The target is a recombinase domain-containing protein from Flavobacterium.

Target sequence: MITARQRNKMKKVFKTGYSKDVQKLLAEKAIWNKKGMPFSNSYITHVFNGRNTNNDIEEAIIELYQKRLYEETKITLRRKEIFGKKQKTDRIRKN

Starting minibinder sequence: NNDNPGAGLSPEERAEIFRLLMIAMAAFMKRIKEQAGSLSPEEIERRKREFKERNKRPIKMFF

Predicted starting complex, target first:
Amino acid sequence: MITARQRNKMKKVFKTGYSKDVQKLLAEKAIWNKKGMPFSNSYITHVFNGRNTNNDIEEAIIELYQKRLYEETKITLRRKEIFGKKQKTDRIRKN
Amino acid sequence: NNDNPGAGLSPEERAEIFRLLMIAMAAFMKRIKEQAGSLSPEEIERRKREFKERNKRPIKMFF
């Protein structure tokens, strides 16, 4: 179940059109609605906003959030490794 | 014929389902390729059968 606190955290990472990415994740997992069709973008948005409950969609939303956080963390760590050590870094050019 | 139209999907809905189904198939094939070296042929066949069963309903809408 997506709480208000979780939703506020995810909003900081999600961009416009995140529901399409959720549809893609659900399709990749072979998860379809009862009629054998994709969940609509609006229904996914309703679940995210807490107006509807759906365990498969909620898990997909959280998974998307985790993927976006992981990508952000990787970029941040790479930038920190490249640029964050330019001060007082002793690199002996030759041995 | 007119006695049972069966499909009530708009052309847009069918196109979107088809596209998502292709994404599901591509993702499955990619996973099989990535894991092929560590999976037995029996396990690969089992996963193919499971994939077909789980996507049986959207596949039926087109075929």

Every structure and outcome here is a computed view of the interface, not a laboratory measurement.

## Step 1: L20Q

If we introduce L20Q into the binder's first helix, we see looser predicted binding. Neither design has a reliable placement on the target, so contacts cannot explain the cost of trading leucine for a polar amide. The starting design remains the incumbent, the best so far.

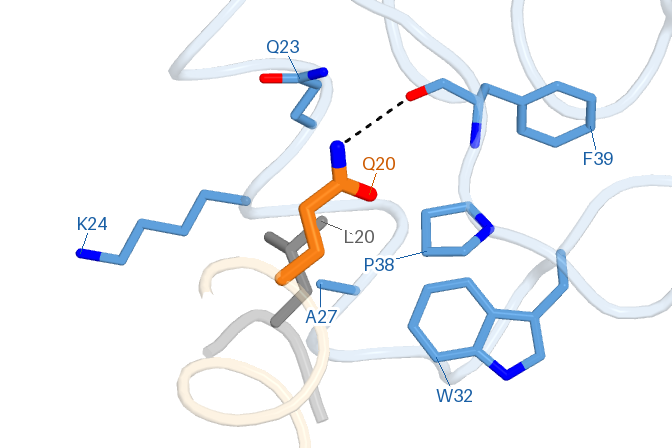
L20Q near target Q23, A27, W32 and P38, with the old side chain gray, the new one orange and target residues blue. These views use one predicted model apiece and draw its polar contacts as dashes; the text follows the consensus of the predictions, so the two can differ.

## Step 2: I23Q

The consequence of I23Q is weakened binding in the prediction. Another hydrophobic side chain on the first helix turns polar, which may remove useful packing surface, but there is no settled pose in which to check. The incumbent stays.

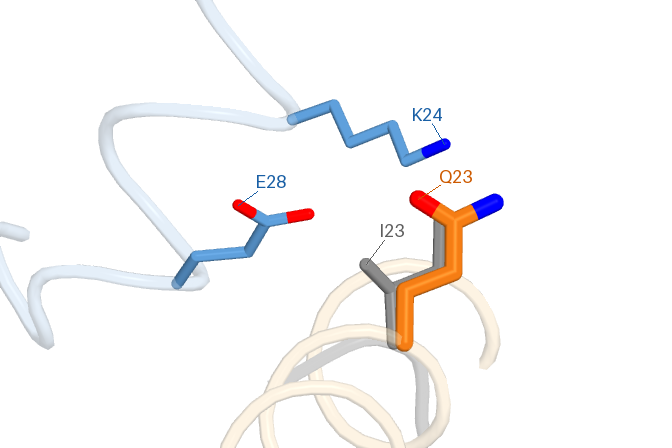
I23Q beside target K24 and E28.

## Step 3: I59M

With I59M in the second helix, the binder is predicted to bind better. The flexible methionine that replaces the branched isoleucine has no consistent partner on the target, so its contacts do not explain the gain. This variant becomes the incumbent.

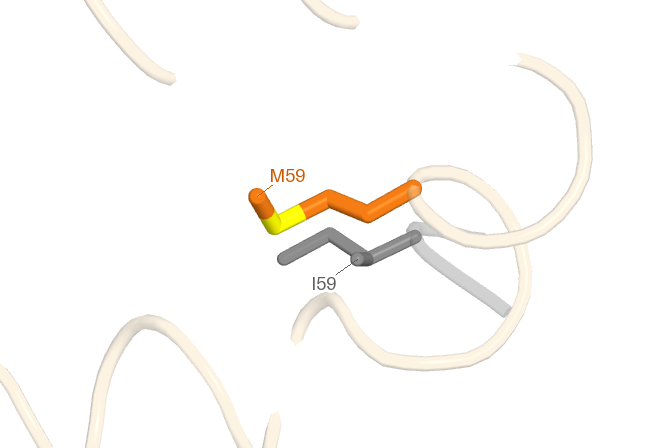
I59M, with no target residue close enough to be drawn.

## Step 4: I17R and L20K

Introducing I17R and L20K gives far looser predicted binding. In the incumbent's first helix, I17 rests against target M37 and P38, and L20 against target Q23, A27, W32 and P38. The variant has no dependable pose. Positive charges probably suit this largely nonpolar patch poorly, although the two substitutions cannot be judged separately. Both are dropped.

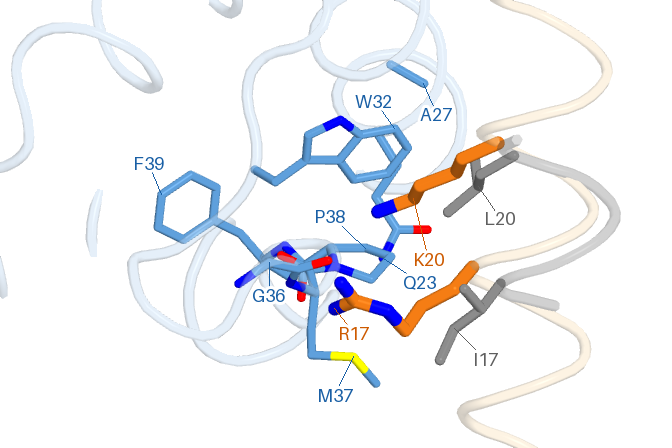
I17R and L20K laid onto the earlier pose, near target Q23, A27, W32, M37 and P38.

## Step 5: K48M and N55T

The result of K48M and N55T, both in the second helix, is greatly strengthened predicted binding. Binder N55 hydrogen-bonds to target W32, whereas T55 packs against it; position 48 makes no lasting contact before or after.

The surrounding interface shifts too. Binder A24 moves from target A27 to W32, binder R54 gains a backbone hydrogen bond with W32, and binder P58 meets target M37. Binder L9 and L20 release target M37 and W32, respectively. Threonine's methyl group may help seat the helices around the tryptophan, but the credit belongs to the pair, and both are carried forward.

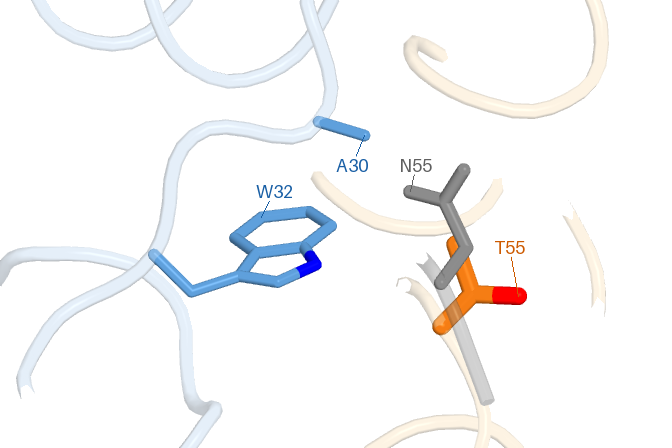
N55T beside target A30 and W32.

## Step 6: I17L, L20F and R57E

With I17L, L20F and R57E in place, the binder is expected to bind far worse. On the first helix, L17 keeps the contacts with target M37 and P38, and F20 adds target W32 to leucine's partners. On the second, R57 hydrogen-bonds to the backbone of target K35 and lies against G36, while E57 only grazes G36. Glutamate cannot donate a hydrogen bond as arginine does, a plausible cause, though binder P58 also slips from target M37 to G36. New packing by binder L9 and L21 does not compensate, and the incumbent stands.

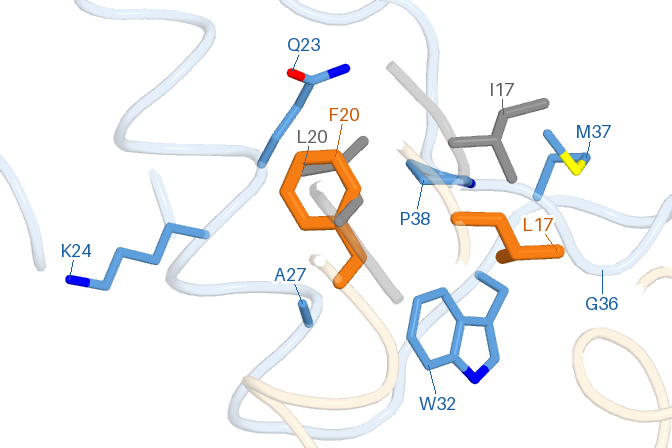
I17L and L20F among target Q23, A27, W32, M37 and P38.

## Step 7: L20F, A27I and R57M

If we introduce L20F, A27I and R57M, predicted binding is far looser. The variant loses its defined placement. Binder L20 and A27, the latter lying against target E28, both grow bulkier, and methionine cannot reproduce the hydrogen bond from binder R57 to target K35. Crowding or the missing bond could be responsible, and none of the three is kept.

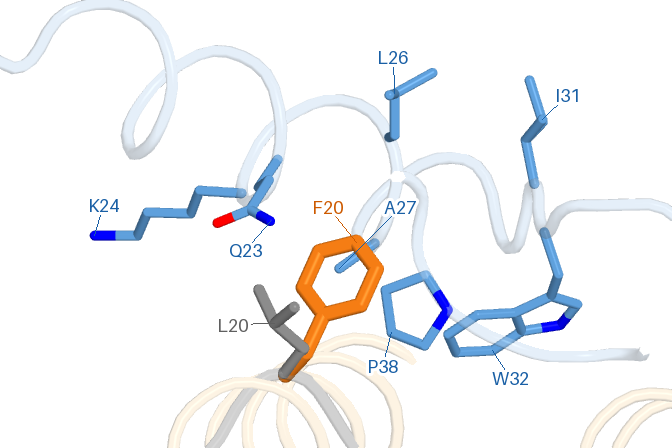
L20F near target Q23, A27, W32 and P38.

## Step 8: T55R

T55R leads to greatly weakened binding in the model. Binder T55 sits against target W32, and with arginine there no reliable complex emerges. Because this substitution comes alone, it shows that the position is sensitive; a long, charged side chain probably fits poorly beside the indole ring. Threonine stays.

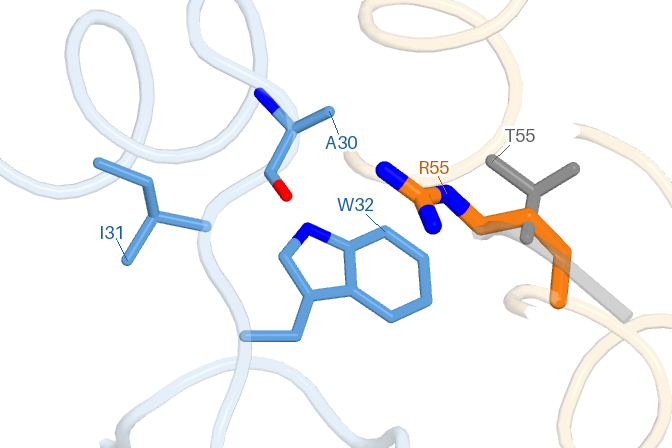
T55R beside target A30, I31 and W32.

## Step 9: E16Q, A24M and P58I

Carrying E16Q, A24M and P58I, the binder is predicted to bind far worse. In the incumbent, E16 only brushes target Q23 and N41, while A24 contacts target W32 and P58 contacts target M37. The variant's position is uncertain. Methionine may be too large for the space alanine occupies, but its effect is not isolated. The set is discarded.

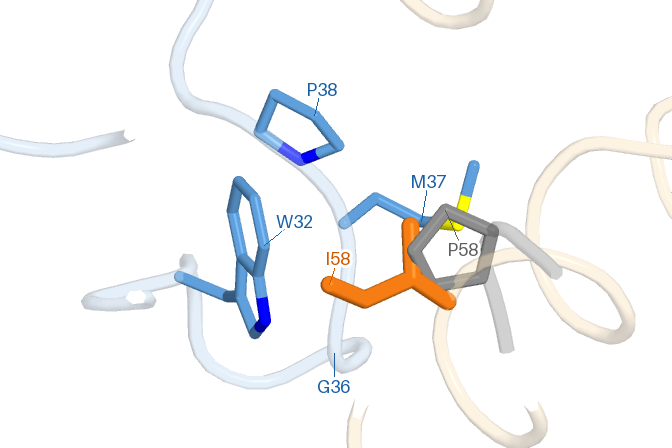
P58I laid onto the earlier pose, near target W32, G36, M37 and P38.

## Step 10: K52M and P58L

When K52M and P58L enter the second helix, we see far looser predicted binding. Binder K52 has no regular target partner, whereas P58 touches target M37. Leucine might seem a natural neighbor for that methionine, yet the variant finds no settled pose, and contacts leave the loss unexplained. The incumbent is unchanged.

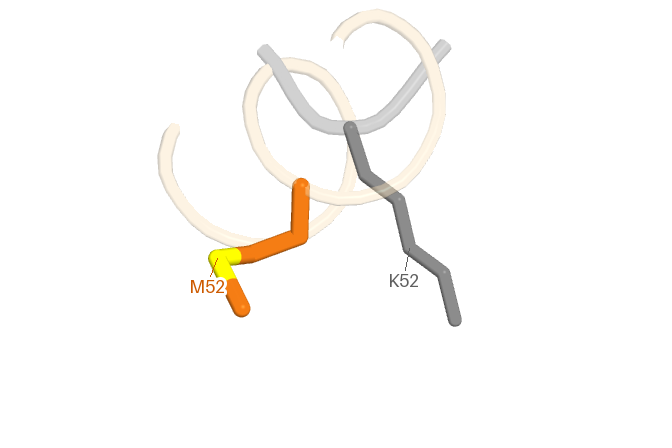
K52M laid onto the earlier pose, with no target residue near enough to be drawn.

## Step 11: K33A and P58L

The consequence of K33A and P58L is greatly weakened predicted binding. K33, on the binder's first helix, has no persistent target contact to lose, and the variant cannot be placed reliably. Suspicion falls on P58L, shared with the previous step, but each time it has a companion that could also matter. Neither substitution is adopted here.

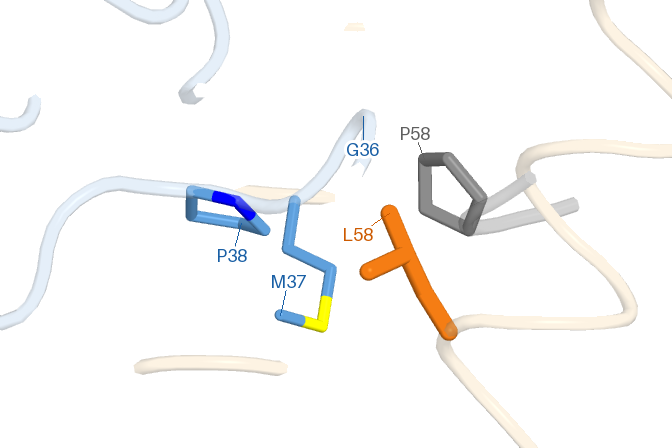
P58L beside target G36, M37 and P38.

## Step 12: I17V, A24L and R31N

With I17V, A24L and R31N along the first helix, the binder is expected to bind far worse. No trustworthy pose remains. Valine offers target M37 and P38 less surface than isoleucine, leucine adds bulk against target W32, and asparagine may be too short to keep the hydrogen bond from binder R31 to the backbone of target E28. Any of these could contribute, and the incumbent holds.

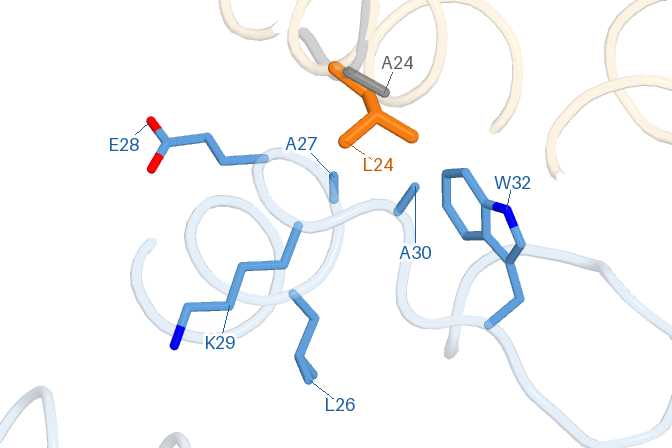
A24L laid onto the earlier pose, near target A27, E28, A30 and W32.

## Step 13: E16N and P58Y

Introducing E16N and P58Y makes predicted binding far looser. The contacts nevertheless look richer: binder N16 hydrogen-bonds to target Q23, and Y58 reaches target W32 and P38 as well as M37. Only the packing of binder R57 against target G36 disappears. The aromatic ring may disturb the fit along this target loop, but the contacts do not account for so large a loss. The pair is set aside.

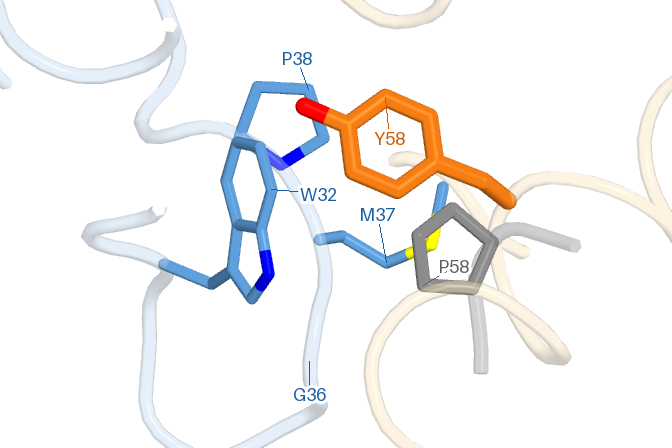
P58Y beside target W32, G36, M37 and P38.

## Step 14: N2E, E53R and P58L

The result of N2E, E53R and P58L is strengthened predicted binding. Where binder P58 touches only target M37, L58 spans W32, M37 and P38, a nonpolar surface that suits leucine. Binder F51 takes over from R54 against target A30, and binder T55 gains a hydrogen bond to target W32 as R54 loses its backbone bond there.

Leucine alone cannot be the explanation, since it also appears in the large losses of steps 10 and 11. Binder positions 2, in a loop, and 53, in the second helix, have no steady target partners, but their altered charges may act indirectly. All three substitutions enter the incumbent.

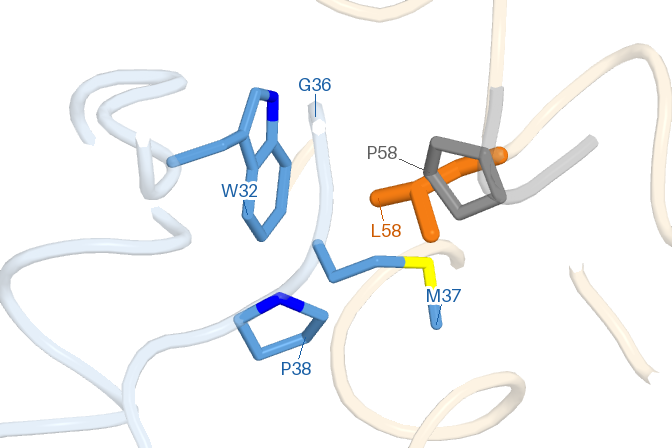
P58L beside target W32, G36, M37 and P38.

## Step 15: L20P and I23V

With L20P and I23V in place, the binder is predicted to bind worse. Binder P20 touches target W32 and P38 but gives up leucine's contacts with Q23 and A27, while position 23 shifts from target K24 to A27 and E28. Both side chains shrink, and proline tends to distort a helix, so the first helix probably sits less snugly. Neither is kept.

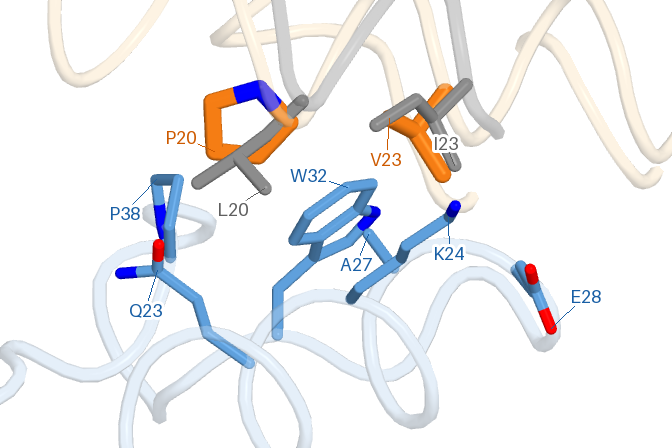
L20P and I23V among target Q23, K24, A27, E28, W32 and P38.

## Step 16: R54F and L58Q

If we introduce R54F and L58Q, we see far looser binding in the model. The variant has no clear docking position. Phenylalanine cannot replace the hydrogen bond from binder R54 to the backbone of target K29, and glutamine brings a polar amide to target W32, M37 and P38. Either mismatch could explain the loss, and the incumbent stays.

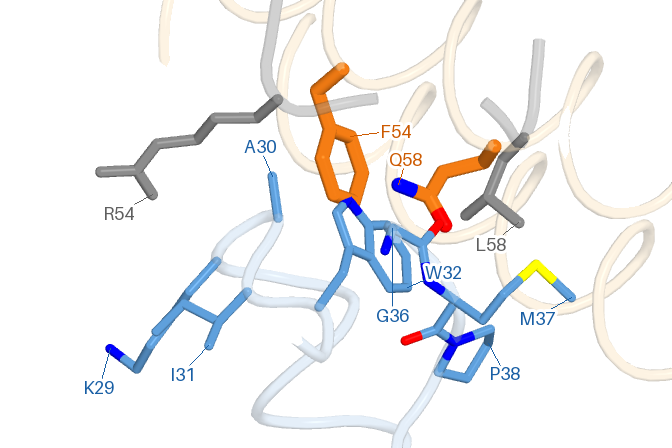
R54F and L58Q laid onto the earlier pose, near target K29, W32, M37 and P38.

## Step 17: A27G, R54F and R57M

Together, A27G, R54F and R57M greatly weaken predicted binding. The variant, which cannot be placed with confidence, lacks the arginines that hydrogen-bond to the target backbone at K29 and K35. Glycine also removes the methyl group facing target E28 and may loosen the first helix. These effects cannot be separated, and all three substitutions are dropped.

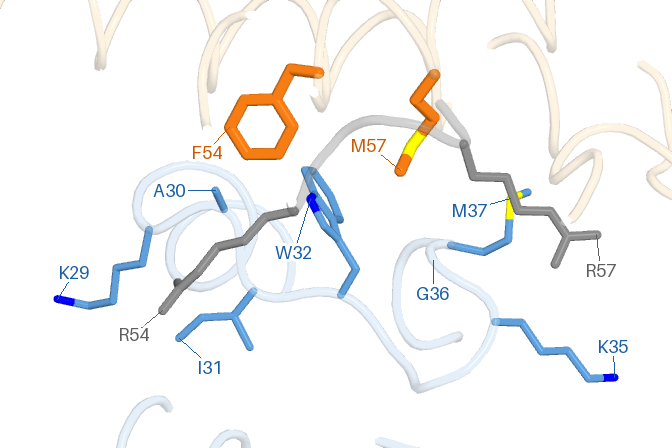
R54F and R57M laid onto the earlier pose, near target K29, W32, K35 and M37.

## Step 18: E16N

With E16N alone, the binder is expected to bind about the same. A glancing contact with target Q23 becomes a hydrogen bond, while binder T55 loses its packing against target W32. A bond at the interface's edge may gain little because water competes for it. The result also points toward P58Y as the liability in step 13, although the background differs. The incumbent keeps E16.

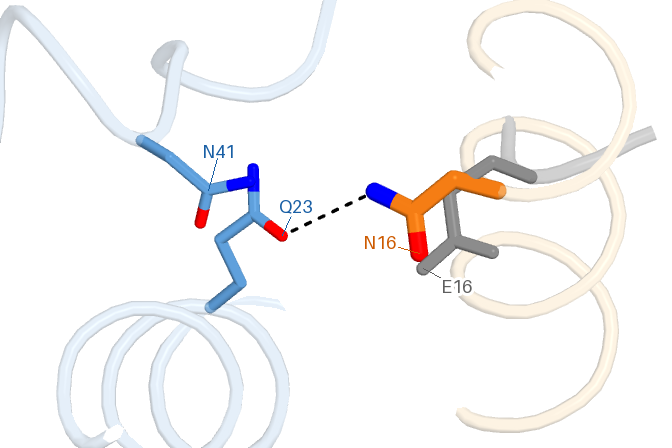
E16N beside target Q23 and N41.

## Step 19: M59Q

Introducing M59Q leaves predicted binding about steady. Neither side chain consistently meets the target, and the hydrogen bond from binder T55 to target W32 disappears at no evident cost. Position 59 apparently does not require methionine in this background, though the incumbent retains it.

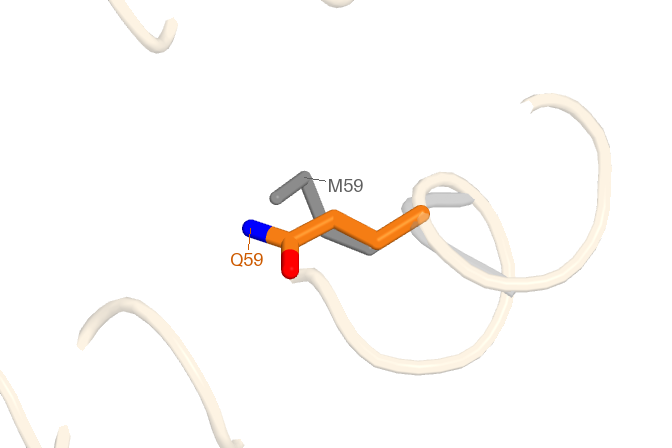
M59Q, with no target residue close enough to be drawn.

## The resulting design

The best design overall is the incumbent from step 14, carrying N2E, K48M, E53R, N55T, P58L and I59M. It has a confidently modelled interface and is predicted to bind far better than the start.

Final sequence: NEDNPGAGLSPEERAEIFRLLMIAMAAFMKRIKEQAGSLSPEEIERRMREFKRRTKRLMKMFF

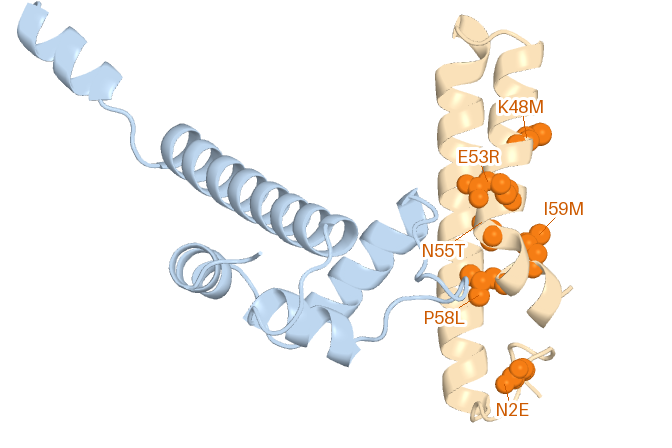
The whole final complex, with the target pale blue, the binder pale orange and side chains that differ from the start as orange spheres.

## What the predictions favor

The predictions favor two helices that cover target W32, M37, P38 and the adjoining helix with mostly aliphatic side chains. On the binder's first helix, I17, L20 and I23 supply hydrophobic surface, while the small A24 and A27 lie against target W32 and E28. On the second, a compact threonine at 55 suits target W32, and F51 and M61 cover target A30 and M37. Leucine at 58 bridges the nonpolar patch, but is favored only in the company of N2E and E53R.

Around this core, the favored side chains are long hydrogen-bond donors: binder R31, R54 and R57 reach the target backbone at E28, K29 and K35. Every variant that replaces one fares far worse in the predictions, though always alongside other substitutions. Binder positions 16 and 59 each tolerate an amide side chain.

The clearest things to avoid, from single substitutions, are glutamine at binder positions 20 or 23 and arginine at 55. Combined substitutions also caution against charge at 17 or 20, proline or phenylalanine at 20, bulk at 24 or 27, and tyrosine or glutamine at 58, even when the new side chain touches more of the target.